Side-chain edits in a minibinder against a Methylococcus adhesin head protein

The target was an auto-transporter adhesin head GIN domain-containing protein from Methylococcus sp., possibly a single domain of it: MGKMGYQQKFLVFLVMVLIAPSAWSNRCAGRGCNPPAFKDMVPAAGSAVSRGSDFSFTASPNTNPRSIRVMVKGHEVALEIEQRGPIRVRGKLPSDILGAYARVNITGSSSQSSCVGNGGWLLKIGD

The starting design was a 69-residue minibinder: DSINDMRMDLLEVMDKMLRELRRRRRMLRRMIRREGGRSRRLRRELRDTIDDIRFIKAMKRIVMAALNQ

Predicted complex (target, then binder):
């Protein structure tokens, strides 16, 4: 195990370097990677909101709607997705957010590839 | 075009929030130093502020990348 541990650590380290930098994989955009993009966030970035408030955004047309996930400070949020034209996504902020901001983190995959897109925004928690 | 104008406006909002968060981080660091690091609440607030800063910097990189395409 000790002998193989060194070689295995090298391979894992090299693989992690090649895989872990998702920013590097974004460089495949010119060869068929068109990652999802997210826009039209409501409420607008930096707005003051209450815990449990509604939020919404638009996902780009190349997004697989079933792949869309939203995390708010470690809490996965249930989503309602409308596809009557643009892909419109709605949810509610958790009621138990700690801290000064709700960090709304969005991920989704392309409908045509494994290409991943990220987005999100901050909302101020007003009390 | 109007899409790039909206992205530039978003970048300005992000930069304003970054300045506010960085001021908060400095304040929290000073308070923690004064009390000798004993408040769990202040340490949690600092960690949360650092996480918010990292997040908005990551989102800013995404917006900047879209402008360059």
């Amino acid at each position: 195990m000790g002998k193989m541990g060194y070689q295995q650590k090298f391979l894992v380290f090299l693989v992690m370097v090649l895989i872990a930098p998702s920013a590097w994989s974004n460089r495949c955009a010119g060869r068929g990677c068109n990652p999802p993009a997210f826009k039209d966030m409501v409420p607008a970035a930096g707005s003051a909101v209450s815990r449990g408030s509604d939020f919404s955004f638009t996902a780009s047309p190349n997004t697989n709607p079933r792949s869309i996930r939203v995390m708010v400070k470690g809490h996965e949020v249930a989503l309602e997705i409308e596809q009557r034209g643009p892909i419109r996504v709605r949810g509610k902020l958790p009621s138990d957010i700690l801290g000064a901001y709700a960090r709304v983190n969005i991920t989704g995959s392309s409908s045509q590839s494994s290409c991943v897109g990220n987005g999100g925004w901050l909302l101020k928690i007003g009390d | 075009d109007s899409i790039n104008d909206m992205r530039m406006d978003l970048l300005e909002v992000m930069d304003k929030m970054l300045r506010e968060l960085r001021r908060r981080r400095r304040m929290l660091r000073r308070m923690i130093r004064r009390e000798g690091g004993r408040s769990r609440r202040l340490r949690r607030e600092l960690r949360d502020t650092i996480d918010d800063i990292r997040f908005i910097k990551a989102m800013k990189r995404i917006v900047m990348a879209a402008l360059n395409q």

The site lay on the target's strands and adjoining loops. From binder helix 1, Met17 and Leu21 rested against target Tyr101, while Glu20 hydrogen-bonded to that ring and paired with target Lys124. From helix 2, Asp48 and Asp52 formed salt bridges with target Lys73 and Arg103, and Phe55, Ile56 and Met59 covered the target strand around Gly120 and Leu122.

All structures and changes in binding described here were computed, not measured. Each mutant was made from and compared with the best design at that point, called the parent sequence.

1. D51W+M59T altered helix 2, where Asp51 had grazed target Arg103 and Met59 had lain over target Gly119 and Gly120. Predicted binding was greatly reduced, and the mutant was discarded. It could not be placed reliably on the target. The bulky indole may have crowded Arg103, or the short, branched threonine may have covered the glycines poorly, but the two effects were not separated.

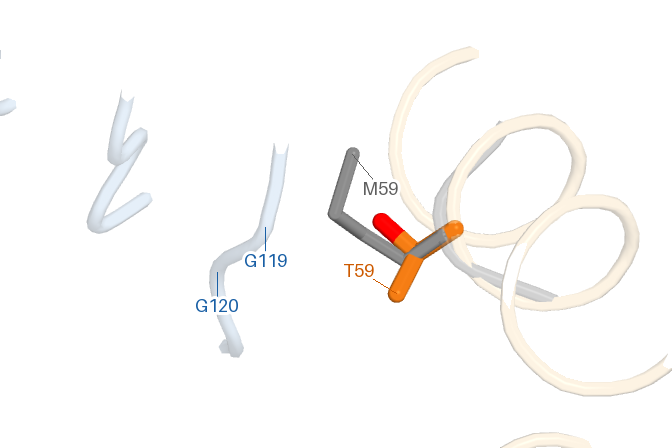
M59T is overlaid on the parent pose near target Gly119 and Gly120, with the old side chain gray, the new one orange and target residues blue. These views use one predicted model apiece and draw its polar contacts as dashes; a bond that most other predictions lack is treated as absent in the text.

2. L21A+R44A shortened Leu21, which had rested against target Tyr101, and Arg44, which had brushed target Leu98. The mutant came out far behind in the prediction and was dropped. Its binding mode was uncertain. Loss of leucine's hydrophobic cover on the tyrosine ring was a plausible cause, although R44A could have contributed.

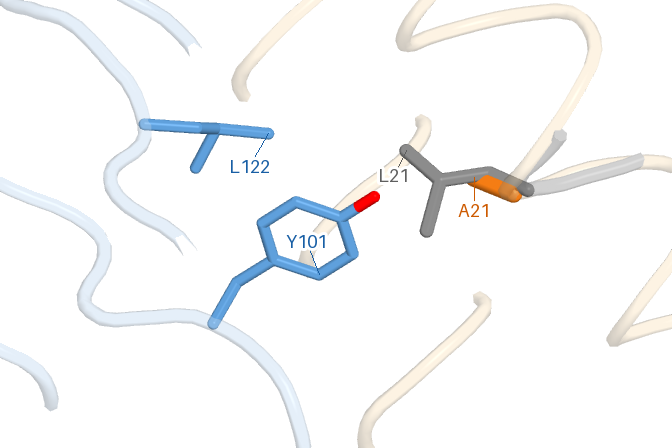
L21A is overlaid on the parent pose beside target Tyr101 and Leu122.

3. E35S+I56V changed Glu35 in helix 1, which had no consistent partner on the target, and Ile56, which had leaned on target Leu122. The mutant was inferior by the score and was not kept. No dependable pose emerged. Only the second edit touched the interface, but the first could have affected the binder's own fold.

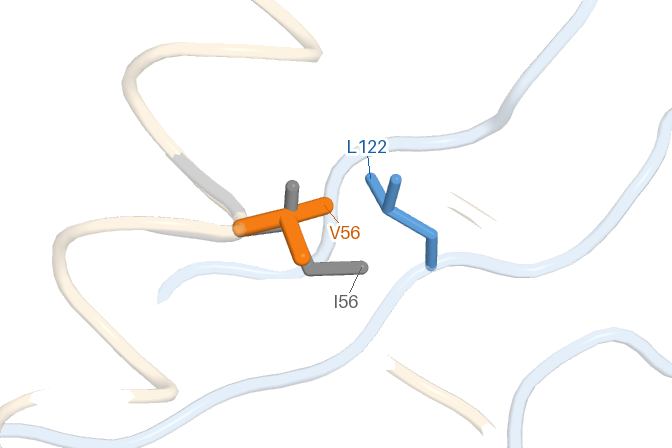
I56V is overlaid on the parent pose next to target Leu122.

4. I56A reduced the same Leu122-facing isoleucine to a methyl side chain. Predicted binding was greatly improved, and the mutant became the parent sequence. Ala56 only skimmed target Leu122, while binder Asp48 gained a backbone-mediated hydrogen bond with target Arg103. Alanine may have let the helix settle more comfortably, and it favors helices more than the beta-branched isoleucine and valine do.

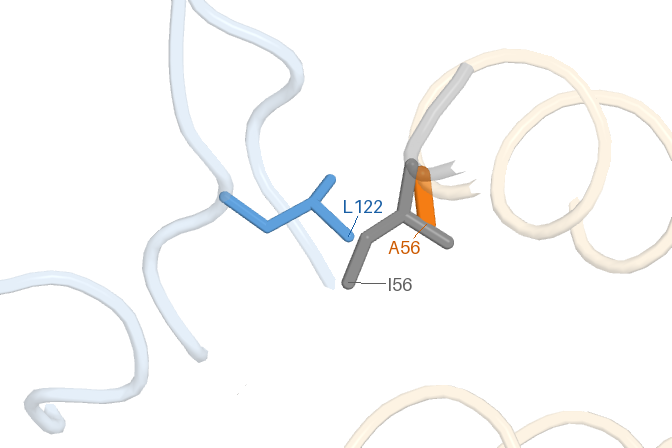
I56A is shown with target Leu122.

5. D52N+A56V neutralized Asp52, which had contacted target Tyr101 and formed a salt bridge with Arg103, and enlarged Ala56 beside target Leu122. The mutant was far inferior by the score, so the parent sequence stood. The model found no convincing placement. Asparagine cannot form the ion pair and valine restored a branch at position 56, so either edit might have been responsible.

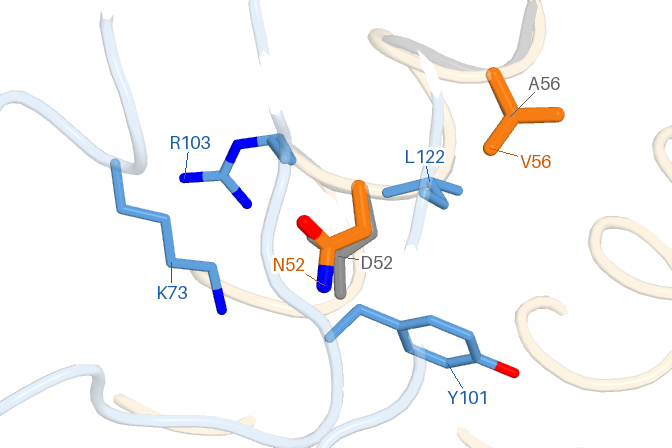
D52N+A56V is overlaid on the parent pose among target Lys73, Tyr101, Arg103 and Leu122.

6. R24Y+D51P replaced Arg24, which had lain against target Ala100, and Asp51, at the fringe of target Arg103. The pair came out far behind in the prediction and was set aside. The complex was too uncertain for contacts to be assigned. Proline lacks the amide hydrogen that a helix needs and probably distorted helix 2, leaving the effect of the tyrosine unknown.

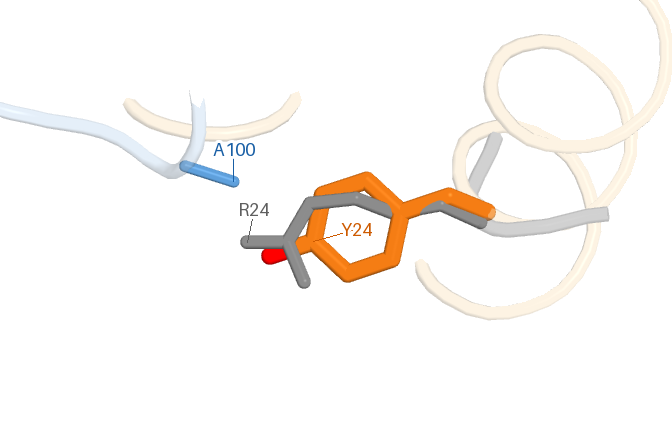
R24Y is overlaid on the parent pose near target Ala100.

7. I62F put an aromatic ring late in helix 2, where Ile62 had lightly touched target Asn26, Asn118 and Gly119. Predicted binding was reduced, and isoleucine was retained. Phe62 made no lasting contact with the target, although binder Met17 gained contact with target Tyr101. This polar edge apparently offered the ring nothing to settle against.

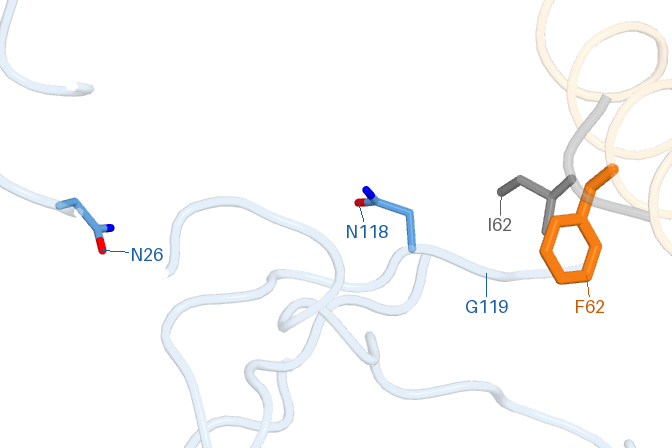
I62F is shown with target Asn26, Asn118 and Gly119.

8. F55Y added a hydroxyl to the ring that had sat against target Arg103, Asn105, Gly120, Trp121 and Leu122. The mutant was far inferior by the score and was rejected. Tyr55 hydrogen-bonded to the backbone of target Val104 and Trp121 but left Gly120, and binder Met59 lost both Gly119 and Gly120. Binder Met17 again gained Tyr101. Accommodating the hydroxyl seemed to lift the helix off the glycines, at a cost that the new hydrogen bonds did not repay.

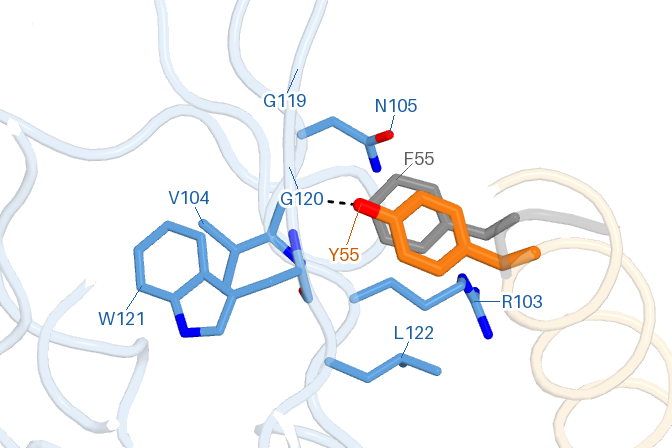
F55Y is shown with target Arg103, Val104, Asn105 and Gly119 through Leu122.

9. L10M exchanged a helix 1 leucine that had only marginally reached target Ala45. Predicted binding was essentially unchanged, and the edit was not carried forward. Met10 had no regular partner on the target, suggesting that this position was too peripheral for a similar hydrophobic residue to matter.

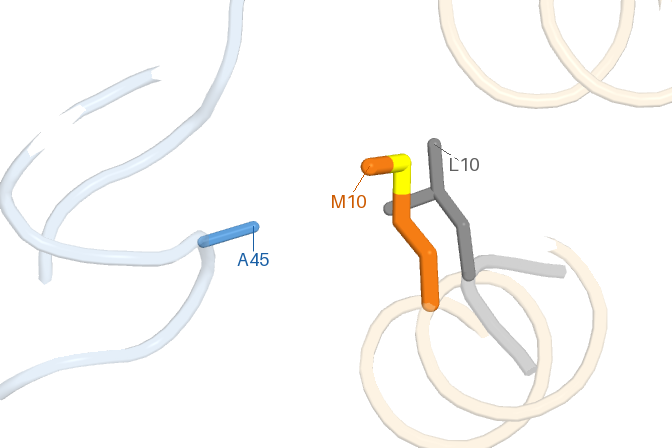
L10M is shown with target Ala45.

10. M59Y substituted a rigid ring for the flexible methionine over target Gly119 and Gly120. The mutant came out far behind in the prediction, and the parent sequence was kept. Tyr59 contacted target Trp24 and Trp121 instead of the glycines. Binder Met17 gained Tyr101, but Asp48 lost its backbone-mediated hydrogen bond with target Arg103. The ring probably did not fit the close approach to the strand and disturbed the seating of helix 2.

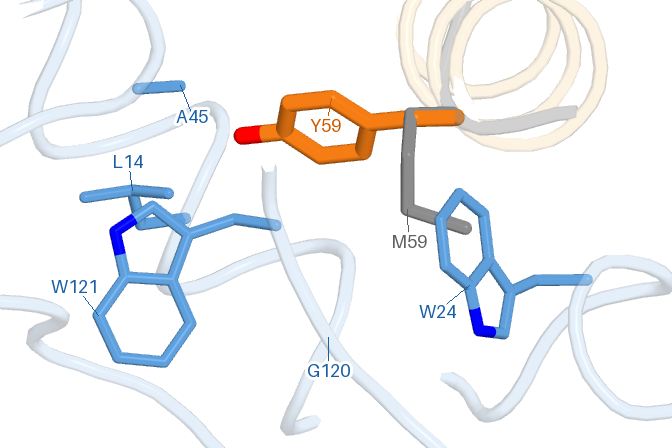
M59Y is shown with target Trp24, Gly120 and Trp121, with the parent binder overlaid on the mutant pose.

11. R24E+E45M reversed the charge of Arg24, beside target Ala100, and made Glu45, which had no consistent target contact, hydrophobic. The mutant was superior by the score and became the parent sequence. Glu24 lay against target Gly99 and Ala100 and hydrogen-bonded to the Ala100 backbone. Binder Met45 and Arg41 both reached target Leu98, and Met17 gained Tyr101. Binder Asp51 took over the backbone-mediated bond to target Arg103 from Asp48, which also lost its salt bridge there, and Phe55 left target Asn105. A better grip on the Leu98–Ala100 loop likely outweighed these losses, though neither edit could be credited alone.

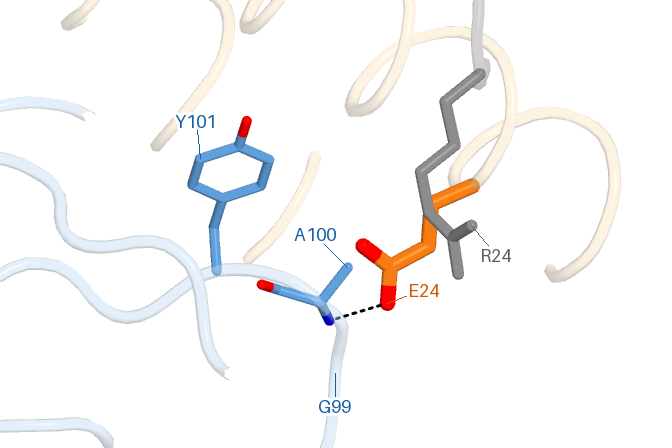
R24E is shown with target Gly99, Ala100 and Tyr101.

12. M59K placed a positive charge at Met59, which in the current parent sequence no longer touched the target consistently. The mutant came out ahead in the prediction, and the edit was carried forward. Lys59 made only a glancing contact with target Gly120, too little to explain the gain. Like methionine, and unlike threonine or tyrosine, lysine is unbranched and flexible, and its charge may have suited a now more exposed position.

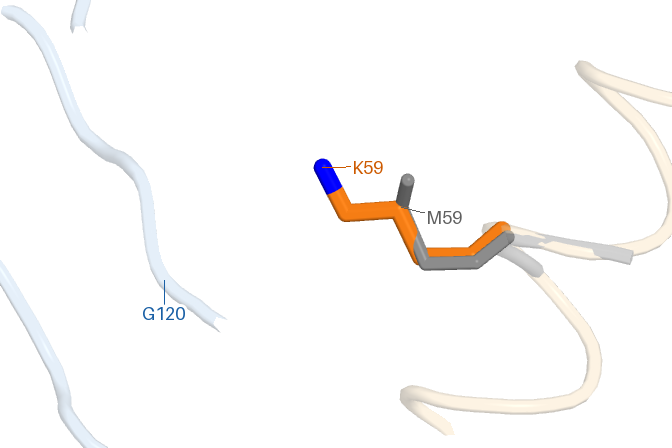
M59K is shown with target Gly120.

13. E20D shortened the acid that had lain against target Tyr101, hydrogen-bonded to it and paired with Lys124. The mutant was about level by the score, so Glu20 stayed. Asp20 preserved all of these interactions while the binder shifted its pose. The carboxylate appeared to matter more than the length of the side chain carrying it.

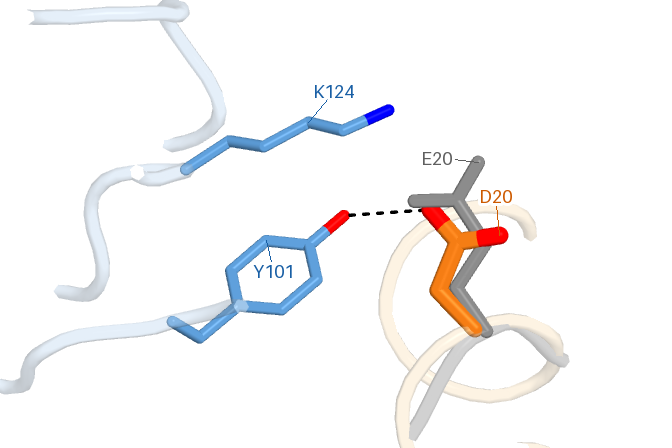
E20D is shown with target Tyr101 and Lys124, with the parent binder overlaid on the mutant pose.

14. M14Y+T49A changed Met14 in helix 1 and Thr49 in helix 2, neither of which had a regular target partner. Predicted binding was improved, and both edits entered the parent sequence. Tyr14 just reached target Ala45, and Ala49 remained out of contact. The contacts explained little. Alanine may have stabilized helix 2, but its effect was not separated from that of the tyrosine.

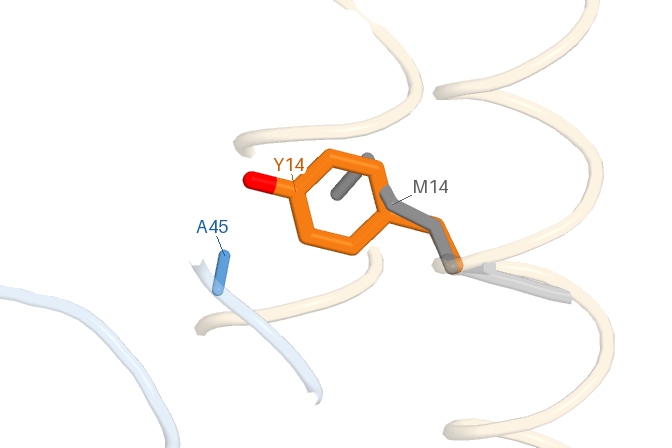
M14Y is shown with target Ala45.

15. F55W+A56K enlarged Phe55, which had been seated on target Arg103, Gly120, Trp121 and Leu122, and Ala56, which had grazed Leu122. Predicted binding was greatly reduced, and the mutant was discarded. No trustworthy complex was obtained. Added bulk at adjacent positions probably kept the helix off the strand, although either edit might have sufficed.

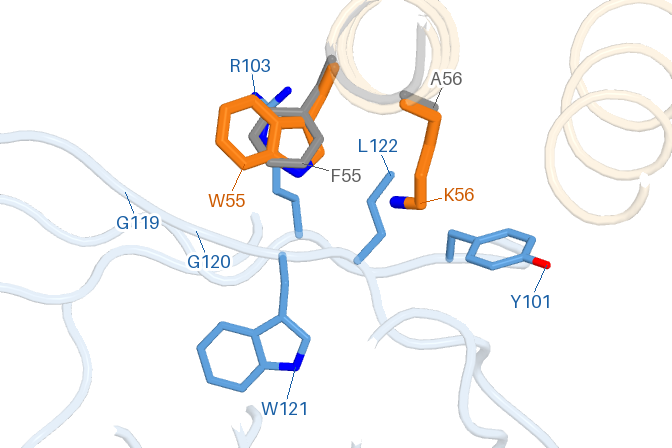
F55W+A56K is overlaid on the parent pose among target Tyr101, Arg103 and Gly119 through Leu122.

16. F55L replaced the same phenyl ring with a smaller aliphatic group. The mutant was inferior by the score, and Phe55 was retained. Leu55 held target Arg103, Trp121 and Leu122 but not Gly120. Binder Asp48 and Asp51 gained salt bridges with Arg103, and Asp48 a backbone-mediated bond, while Glu24 lost its packing against target Ala100. The added polar contacts apparently did not make up for a flat ring lying over the glycine.

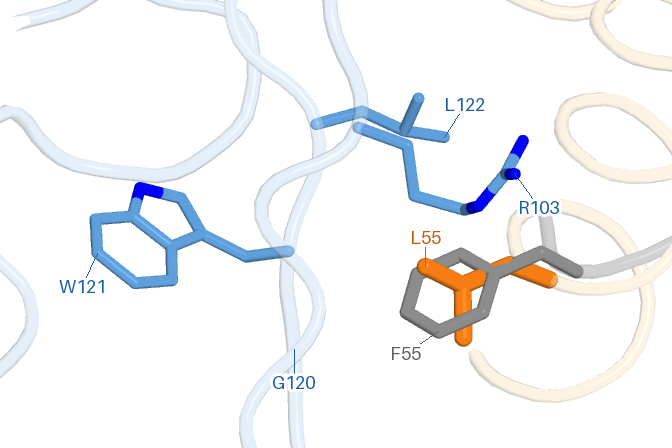
F55L is shown with target Arg103, Gly120, Trp121 and Leu122.

The best design overall was mutant 14, which carried M14Y+R24E+E45M+T49A+I56A+M59K. It was far superior to the starting design by the score, and its interface was predicted with confidence.

Its sequence was: DSINDMRMDLLEVYDKMLRELRRERRMLRRMIRREGGRSRRLRRMLRDAIDDIRFAKAKKRIVMAALNQ

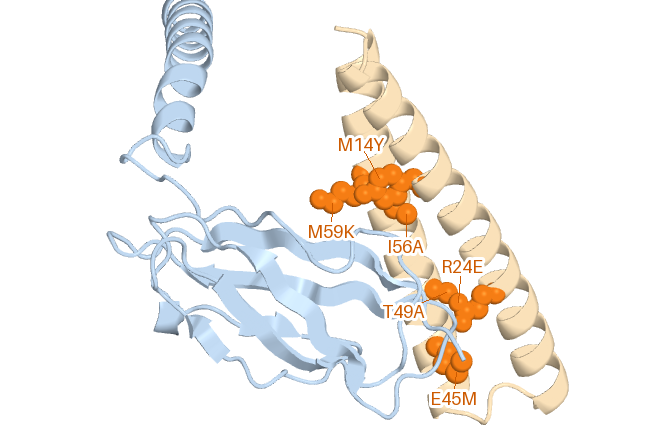
The whole final complex is shown with the target pale blue, the binder pale orange and the side chains that differ from the start as orange spheres.

Taken together, the predictions favored phenylalanine at binder position 55, lying over target Gly120 among Arg103, Trp121 and Leu122, with a small alanine at 56 and a flexible lysine at 59. The favored design kept acids at 48 and 52 opposite target Lys73 and Arg103. On helix 1, hydrophobic Met17 and Leu21 covered target Tyr101, and either acid served at 20 to engage Tyr101 and Lys124. Glu24 and Met45, favored as a pair, held the target's Leu98–Ala100 loop with help from Arg41. Binder Lys16 remained near the like charge of target Lys124, and no edit tested it.

The predictions argued against tyrosine or leucine at 55, isoleucine at 56, and the aromatic rings tried at 59 and 62. Less certainly, because these edits came in pairs, they disfavored trimming Leu21, neutralizing Asp52, proline or tryptophan at 51, tryptophan at 55, valine or lysine at 56, and threonine at 59. New hydrogen bonds and salt bridges did not improve predicted binding when they came at the expense of the close fit over target Gly120.